Researcher: The target is a DUF1439 domain-containing protein from Gallionella sp.: MPHEYLVTHAKLDEKLERSFPIHRELGQGLFSTTIDVPELGFGAAQNRISLTSGFSVHSVLSNDMRGRFVMTFALRYDAIQHAIFLQDTRFESLKIEPENTYAEVLRAALDRVLDAYLTENPLYRFRSDELHFAGTDIEITGIEVATDGIRLKLAPKPQPH

The starting design is a 63-residue minibinder: MSLKDEFREQADRIMSSSADGLPFLAFAAFVISFFSDPEDREILEEVFDEFLEEFLERRRRRR

In silico complex, binder last:
């Protein structure tokens, strides 16, 4: 039985490239937003992931807005909920073109709302049948950031009394 | 504080801090919605629409 499972950087990139860019309309089509394919960084020493992406906002009501952002976060596994949470999320930087003196207000707003929301709302919930290997129930005992991806620590689940 | 209340509070700050705040607010709603359940996405869109409608009403009244 394996004691860990590595979700590789390459596998994560492949998934992101299939899902991005993401486009969304707001205001009944008056605003169009795009987030480009993110670049992931794996800070194993700090146990944090970085996510860097470009973005654009277009509207007939205003000048186009374009830029890049960086956010970072840690990962936490909750064994009771069987779920992965983002933890200590920080919206580290936001750069807008043309340069805008109000970018810091936007960065601070995102930083506050995202951290509050993501602390209490899981990124992923495992189903009970996903926690099975070779006829044995397994448990995830930990999650960590590795230099080459995300490492899940695994153990056989204790039999109930 | 609920997501709706928190986002509305930050939306007020964004809109009062910039002469052209709607693109900023659109980006904020989108980024947060990317991480949100569909139910919470609708909340963010609803708040955005409220600020958009207020903006459009102000433009009409200035005539």

Where do they meet?

Modeller: The binder's second helix lies in a hydrophobic groove between the target's strands and a helical stretch carrying Leu106, Leu110 and Tyr117. Its first and third helices flank that contact. All structures and binding outcomes here come from computation, not measurement. Substitutions are always in the binder, and each variant is compared with the baseline, the best design so far.

Researcher: True or false: p.Leu22Tyr with p.Phe34Trp changes predicted binding very little.

Modeller: False; predicted binding deteriorates. Tyr22 keeps target Phe31 and adds contacts around target Ser62. Trp34 leaves target Phe20 and Ile22 for Ile35, Leu51 and Phe69. The larger rings may fit awkwardly, but neither is tested alone.

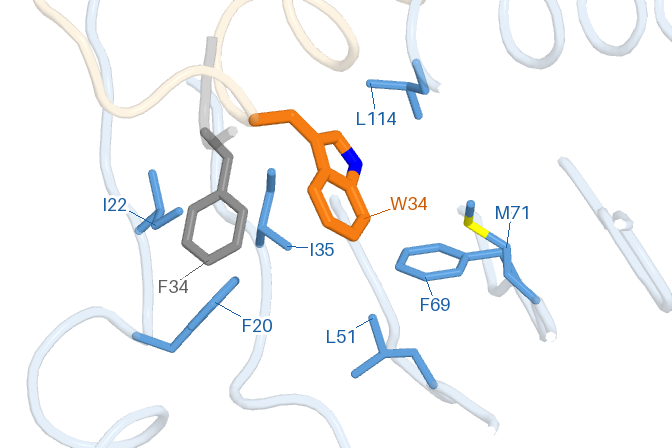
Close-up of p.Phe34Trp near target Phe20, Ile22 and Phe69, with the old side chain gray, the new one orange and target residues blue. Here and below, any dashes link polar atoms that lie close in one sampled model; the text counts only contacts that most of the models share.

Researcher: In which direction do p.Leu22Gln, p.Phe30Arg and p.Asp37Gln push binding?

Modeller: Steeply downward in the prediction, with no reliable placement of the binder. Leu22 had covered target Phe31, Phe30 had lain across the strands near target Ile35, and Asp37's backbone had hydrogen-bonded to target Tyr117. Replacing two hydrophobic contacts with polar groups is a plausible cost.

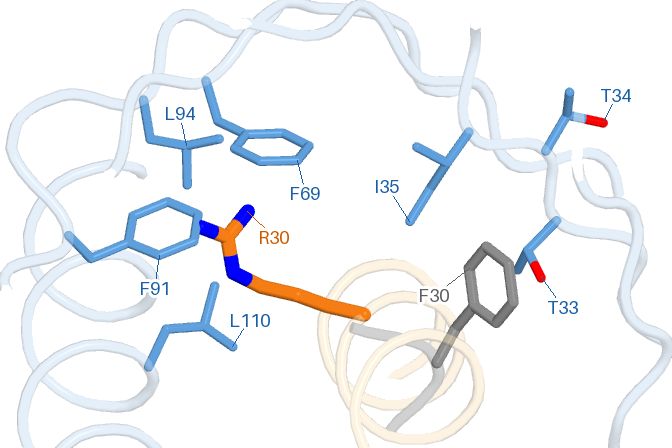
The p.Phe30Arg variant laid onto the earlier pose, near target Thr33, Ile35 and Phe69.

Researcher: Is binding increased, decreased or unchanged by p.Pro23Ser with p.Phe30Met?

Modeller: Greatly decreased, as modelled, and the binder shifts. Pro23 had rested on target Phe31, Ser62 and Met65, whereas Ser23 hydrogen-bonds to target Asn100. Met30 moves to target Phe55, and the first helix loses several contacts. Proline may help seat the start of the second helix.

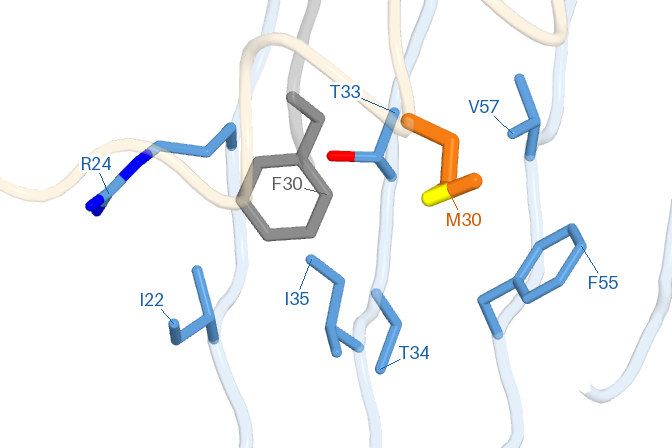
Close-up of p.Phe30Met with target Ile22, Thr33 and Phe55.

Researcher: True or false: p.Phe30Ser with p.Glu45Asn makes little difference.

Modeller: False; predicted binding improves, and this becomes the baseline. Ser30 trades the ring's broad contact for a hydrogen bond to target Thr33. Position 45 switches from touching target Leu26 to hydrogen-bonding with target Arg24, and binder Ser33 also settles against that arginine. This edge of the groove seems to suit small polar groups.

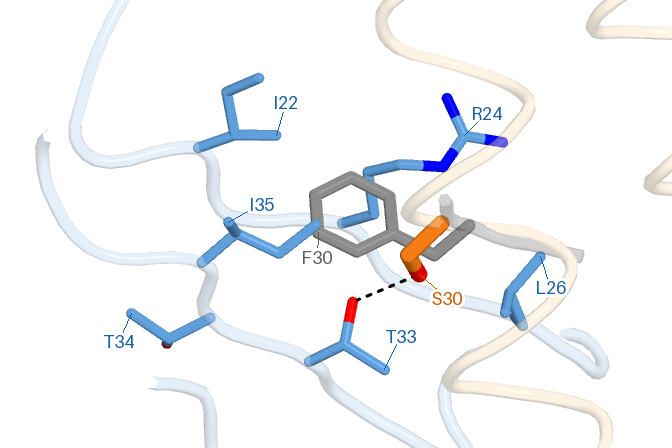
Close-up of p.Phe30Ser beside target Arg24, Thr33 and Ile35.

Researcher: Which way do p.Ser18Val and p.Phe24Trp move binding?

Modeller: Downward, by the prediction. Val18 still touches target Tyr102, and Trp24 keeps target Met65, Ile96 and Leu106. Binder Phe35 loses target Phe73, but the contacts offer no clear explanation.

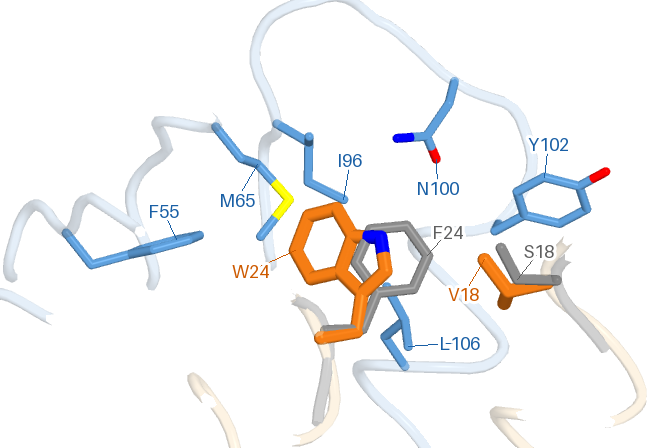
Close-up of p.Phe24Trp and p.Ser18Val among target Met65, Ile96, Tyr102 and Leu106.

Researcher: How would you classify the effect of p.Phe27Tyr with p.Ile32Met?

Modeller: As a large predicted decrease. Tyr27 stays in the pocket around target Phe55 and Phe69 but loses Phe91 and Leu94. Met32 slides from target Leu110 toward Tyr117. Burying a hydroxyl among hydrophobic side chains is usually costly, though the methionine may contribute too.

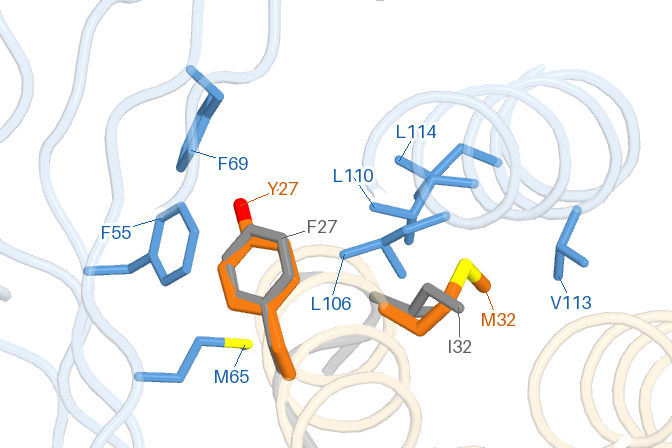
Close-up of p.Phe27Tyr and p.Ile32Met with target Phe55, Phe69, Leu110 and Leu114.

Researcher: True or false: p.Glu6Lys, p.Phe48Val and p.Leu52Gln leave binding much the same.

Modeller: False; computed binding deteriorates. Phe48 had covered target Leu26, Gly27 and Phe31, and the shorter valine only grazes that patch. Gln52 adds a hydrogen bond to target Gly27's backbone, and Lys6 reaches target Ala116. Those gains apparently fail to make up for the missing ring.

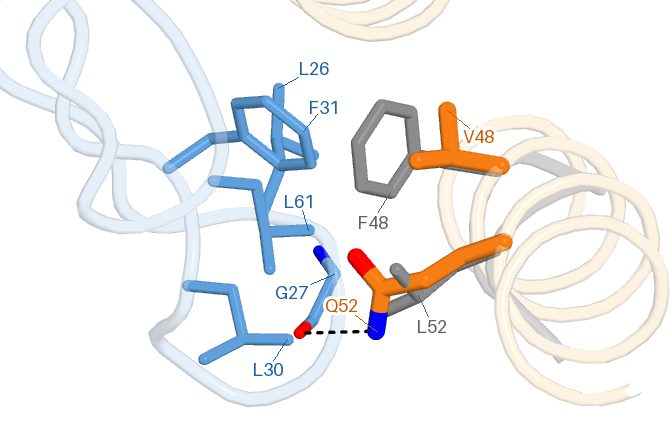
Close-up of p.Leu52Gln and p.Phe48Val near target Leu26, Gly27, Leu30 and Phe31.

Researcher: Where do p.Pro23Val and p.Asp40Val take binding?

Modeller: Far downward in the model. Val23 keeps target Phe31 and Met65, exchanging Ser62 for Val57. Val40 still touches target Tyr117 but cannot hydrogen-bond to it as aspartate did. Losing that bond or proline's rigidity could be responsible.

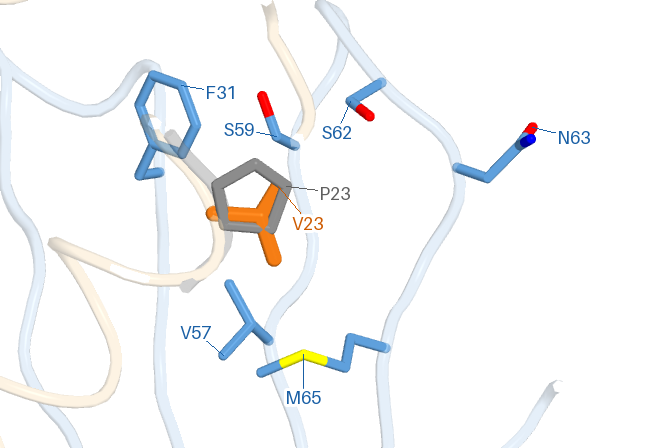
Close-up of p.Pro23Val with target Phe31, Val57 and Met65.

Researcher: Do p.Leu3Ile, p.Phe24Met and p.Ala28Ser increase binding, decrease it or leave it unchanged?

Modeller: It is predicted to be essentially unchanged, so the baseline stands. Ile3 keeps target Tyr117 and Ser28 keeps target Leu110. Met24 retains target Met65 and Leu106 while swapping Ile96 for Tyr102, suggesting that a flexible hydrophobic chain can stand in for the ring.

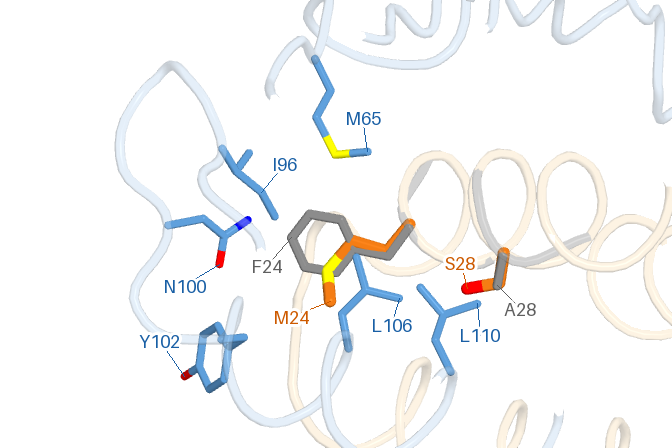
Close-up of p.Phe24Met and p.Ala28Ser near target Met65, Leu106 and Leu110.

Researcher: True or false: p.Glu6Arg, p.Ala26Leu and p.Val31Ala have little effect.

Modeller: False; predicted binding deteriorates sharply, and no dependable pose emerges. Glu6 had only brushed target Val113. Ala26 had sat against target Phe31, while Val31 pointed into the groove with light contacts. Enlarging one groove residue and shrinking another may spoil the helix's fit.

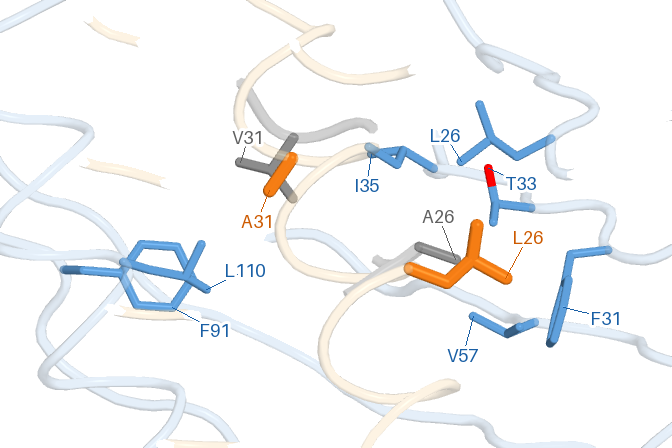
Close-up of p.Ala26Leu and p.Val31Ala with target Phe31, Phe91 and Leu110.

Researcher: In which direction do p.Ala26Leu, p.Phe27Leu and p.Ser33Asp send binding?

Modeller: Strongly downward, as computed. Leu26 spreads from target Phe31 onto neighbouring residues, and Leu27 loses much of the ring's pocket. Asp33 gives up serine's hydrogen bond to target Arg24 despite its complementary charge. Both variants containing Leu26 fare badly, which hints at crowding without proving it.

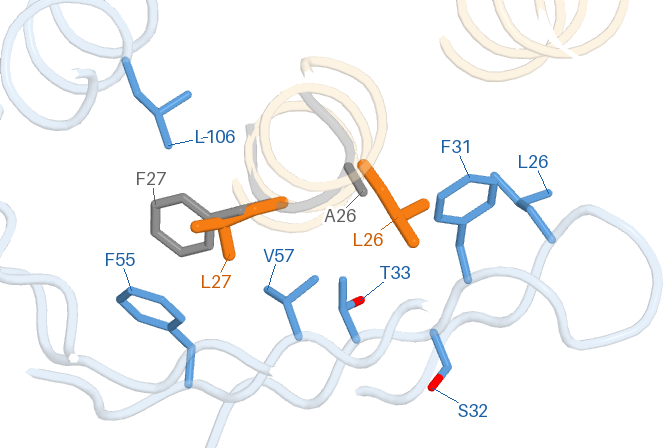
Close-up of p.Phe27Leu and p.Ala26Leu among target Phe31, Thr33, Phe55 and Leu106.

Researcher: How do you classify p.Glu6Leu with p.Val31Gln and p.Arg59Ile?

Modeller: Predicted binding is greatly decreased, and the binder's position is uncertain. Glu6 and Arg59 had only skimmed target Val113 and Leu61, respectively. Val31 had faced target Phe91, Leu110 and Leu114, poor company for a polar amide, so I suspect the glutamine most.

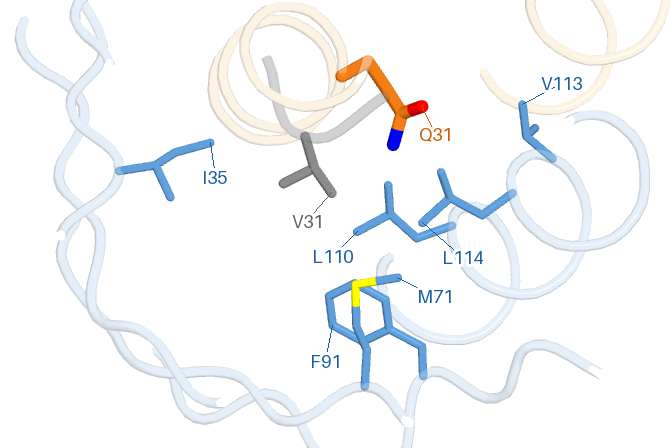
The p.Val31Gln variant laid onto the earlier pose, near target Phe91, Leu110 and Leu114.

Researcher: True or false: p.Asp12Ser, p.Ser30Phe and p.Asn45Glu hardly alter binding.

Modeller: False; modelled binding falls a long way. Position 12 has no lasting target contact with either residue. The other substitutions restore the starting side chains and erase the hydrogen bonds to target Thr33 and Arg24, including the one from binder Ser33. That supports the value of this polar cluster, without separating its members.

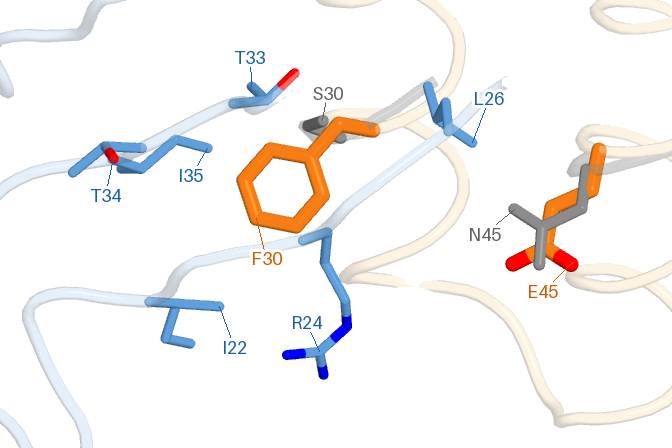
Close-up of p.Ser30Phe and p.Asn45Glu beside target Arg24, Leu26 and Thr33.

Researcher: Which way do p.Gln10Glu, p.Ser17Val and p.Phe34Met push binding?

Modeller: Upward in the prediction, and all three enter the baseline. Glu10 forms a salt bridge with target Arg112, which neutral glutamine could not. Val17 keeps target Val105 and adds packing and a backbone hydrogen bond with Tyr102. Met34 keeps target Phe20 and trades Ile22 for Ile35 and Leu51, perhaps helped by its flexibility. Any of them could contribute.

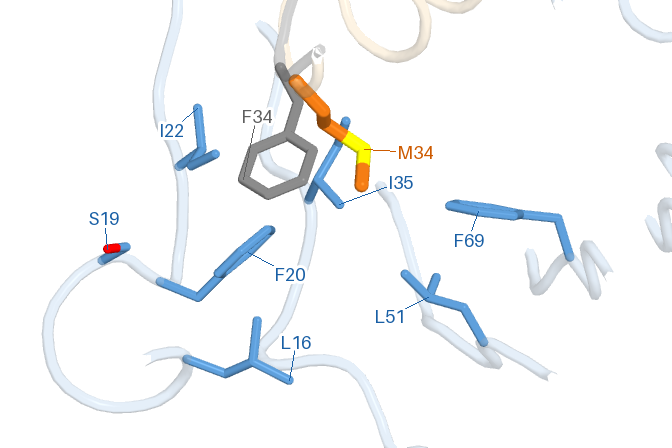
Close-up of p.Phe34Met among target Phe20, Ile35 and Leu51.

Researcher: Is binding increased, decreased or unchanged with p.Ser18Ile, p.Leu22Met and p.Phe27Val?

Modeller: Increased, as predicted, making this the baseline. Ile18 adds target Val105 to its Tyr102 contact, although binder Val17 loses Val105 and its hydrogen bond. Met22 stays on target Phe31. Val27 keeps only target Phe55 and Leu106 from the ring's pocket, while binder Val31 gains target Phe91 and binder Ile32 regains target Leu110. Better packing nearby may offset the smaller side chain.

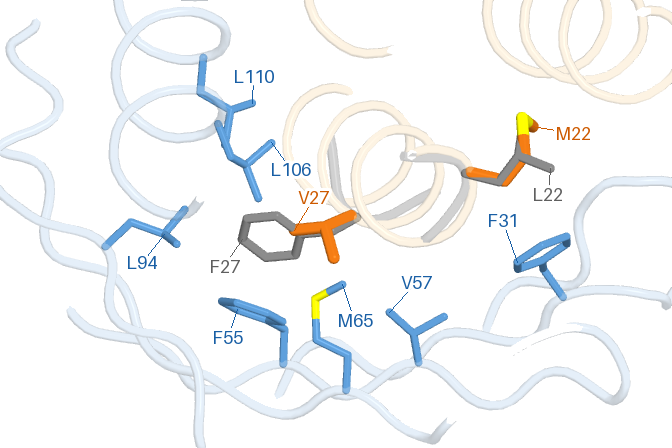
Close-up of p.Phe27Val and p.Leu22Met with target Phe31, Phe55 and Leu106.

Researcher: True or false: p.Phe35Tyr with p.Arg59Leu changes binding very little.

Modeller: False; predicted binding drops steeply, leaving no trustworthy pose. Phe35 had nestled among target Met71, Leu86, Leu114 and Leu118, while Arg59 had scarcely reached target Leu61. An added hydroxyl in that oily pocket is the likelier problem.

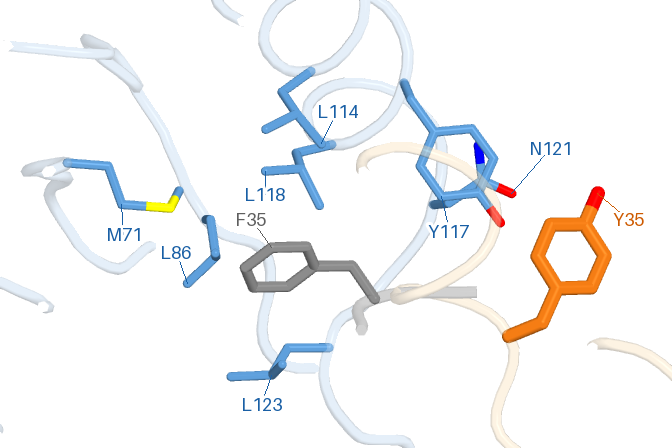
The p.Phe35Tyr variant laid onto the earlier pose, near target Met71, Leu86, Leu114 and Leu118.

Researcher: In which direction do p.Ala28Leu and p.Val31Ile move binding?

Modeller: Nowhere; predicted binding stays about level, and the baseline is kept. Ile31 meets target Phe69, Phe91 and Leu110, just as valine did. Leu28 adds target Ala109 to Leu110, but binder Ile14 and Ile32 lose those same partners, respectively. The extra bulk seems merely to redistribute contact.

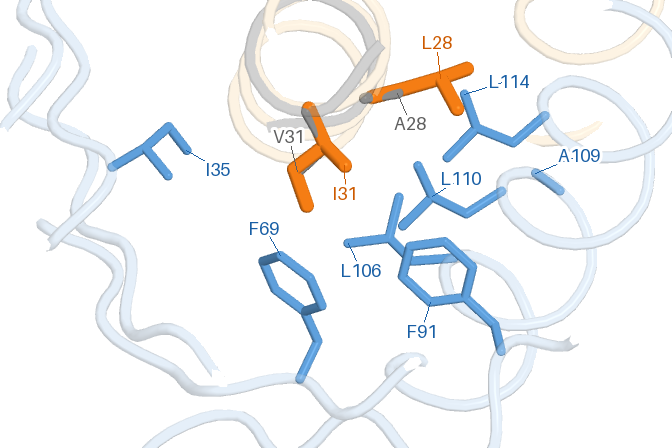
Close-up of p.Val31Ile and p.Ala28Leu with target Phe69, Phe91, Ala109 and Leu110.

Researcher: How would you classify p.Val27Phe with p.Ile32Met and p.Asp40Gly?

Modeller: Computed binding is decreased. Phe27 refills its broad pocket, but Met32 again leaves target Leu110 for Tyr117, and Gly40 loses both the hydrogen bond and the packing with that tyrosine. Those losses may outweigh the ring, so this does not establish that valine is the better choice at 27.

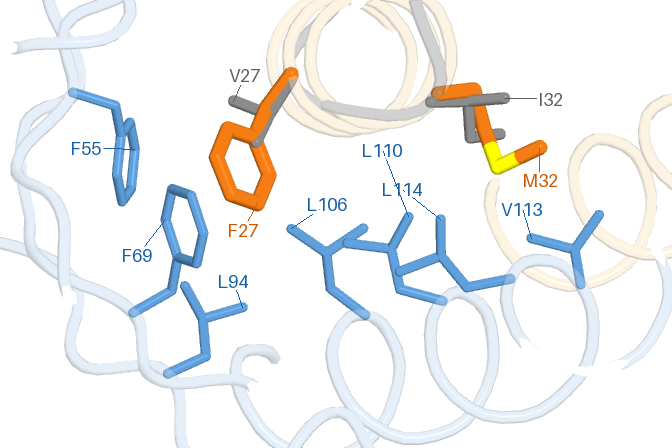
Close-up of p.Val27Phe and p.Ile32Met near target Phe55, Phe69, Leu110 and Leu114.

Researcher: Which design is best overall?

Modeller: The one carrying p.Gln10Glu, p.Ser17Val, p.Ser18Ile, p.Leu22Met, p.Phe27Val, p.Phe30Ser, p.Phe34Met and p.Glu45Asn. It is predicted to bind far better than the start, with a confidently modelled interface: MSLKDEFREEADRIMSVIADGMPFLAVAASVISMFSDPEDREILNEVFDEFLEEFLERRRRRR

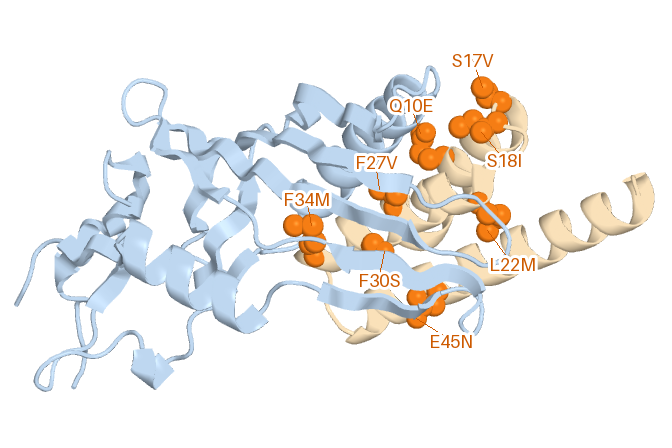
The final complex, with the target pale blue, the binder pale orange and side chains that differ from the start as orange spheres.

Researcher: What does this target want from a binder?

Modeller: The predictions favor a hydrophobic second helix sized to the groove. On the binder, that means Pro23 and a small Ala26 against target Phe31, phenylalanine or methionine at 24, valine or phenylalanine at 27, valine or isoleucine at 31, Ile32, a flexible Met34, and Phe35 in the pocket by target Leu114. On the flanks, they favor binder Val17 and Ile18 over target Tyr102, and binder Phe48 over target Leu26 and Phe31.

Polar groups do best at the rim: binder Ser30 with target Thr33, binder Ser33 and Asn45 near target Arg24, binder Glu10 with target Arg112, and binder Asp40 with target Tyr117.

The predictions disfavor variants with tyrosine at 27 or 35, glutamine or alanine at 31, tryptophan at 24 or 34, leucine at 26, methionine at 32, or replacements for Pro23 and Asp40. Because the substitutions come in groups, each single-position preference remains an inference.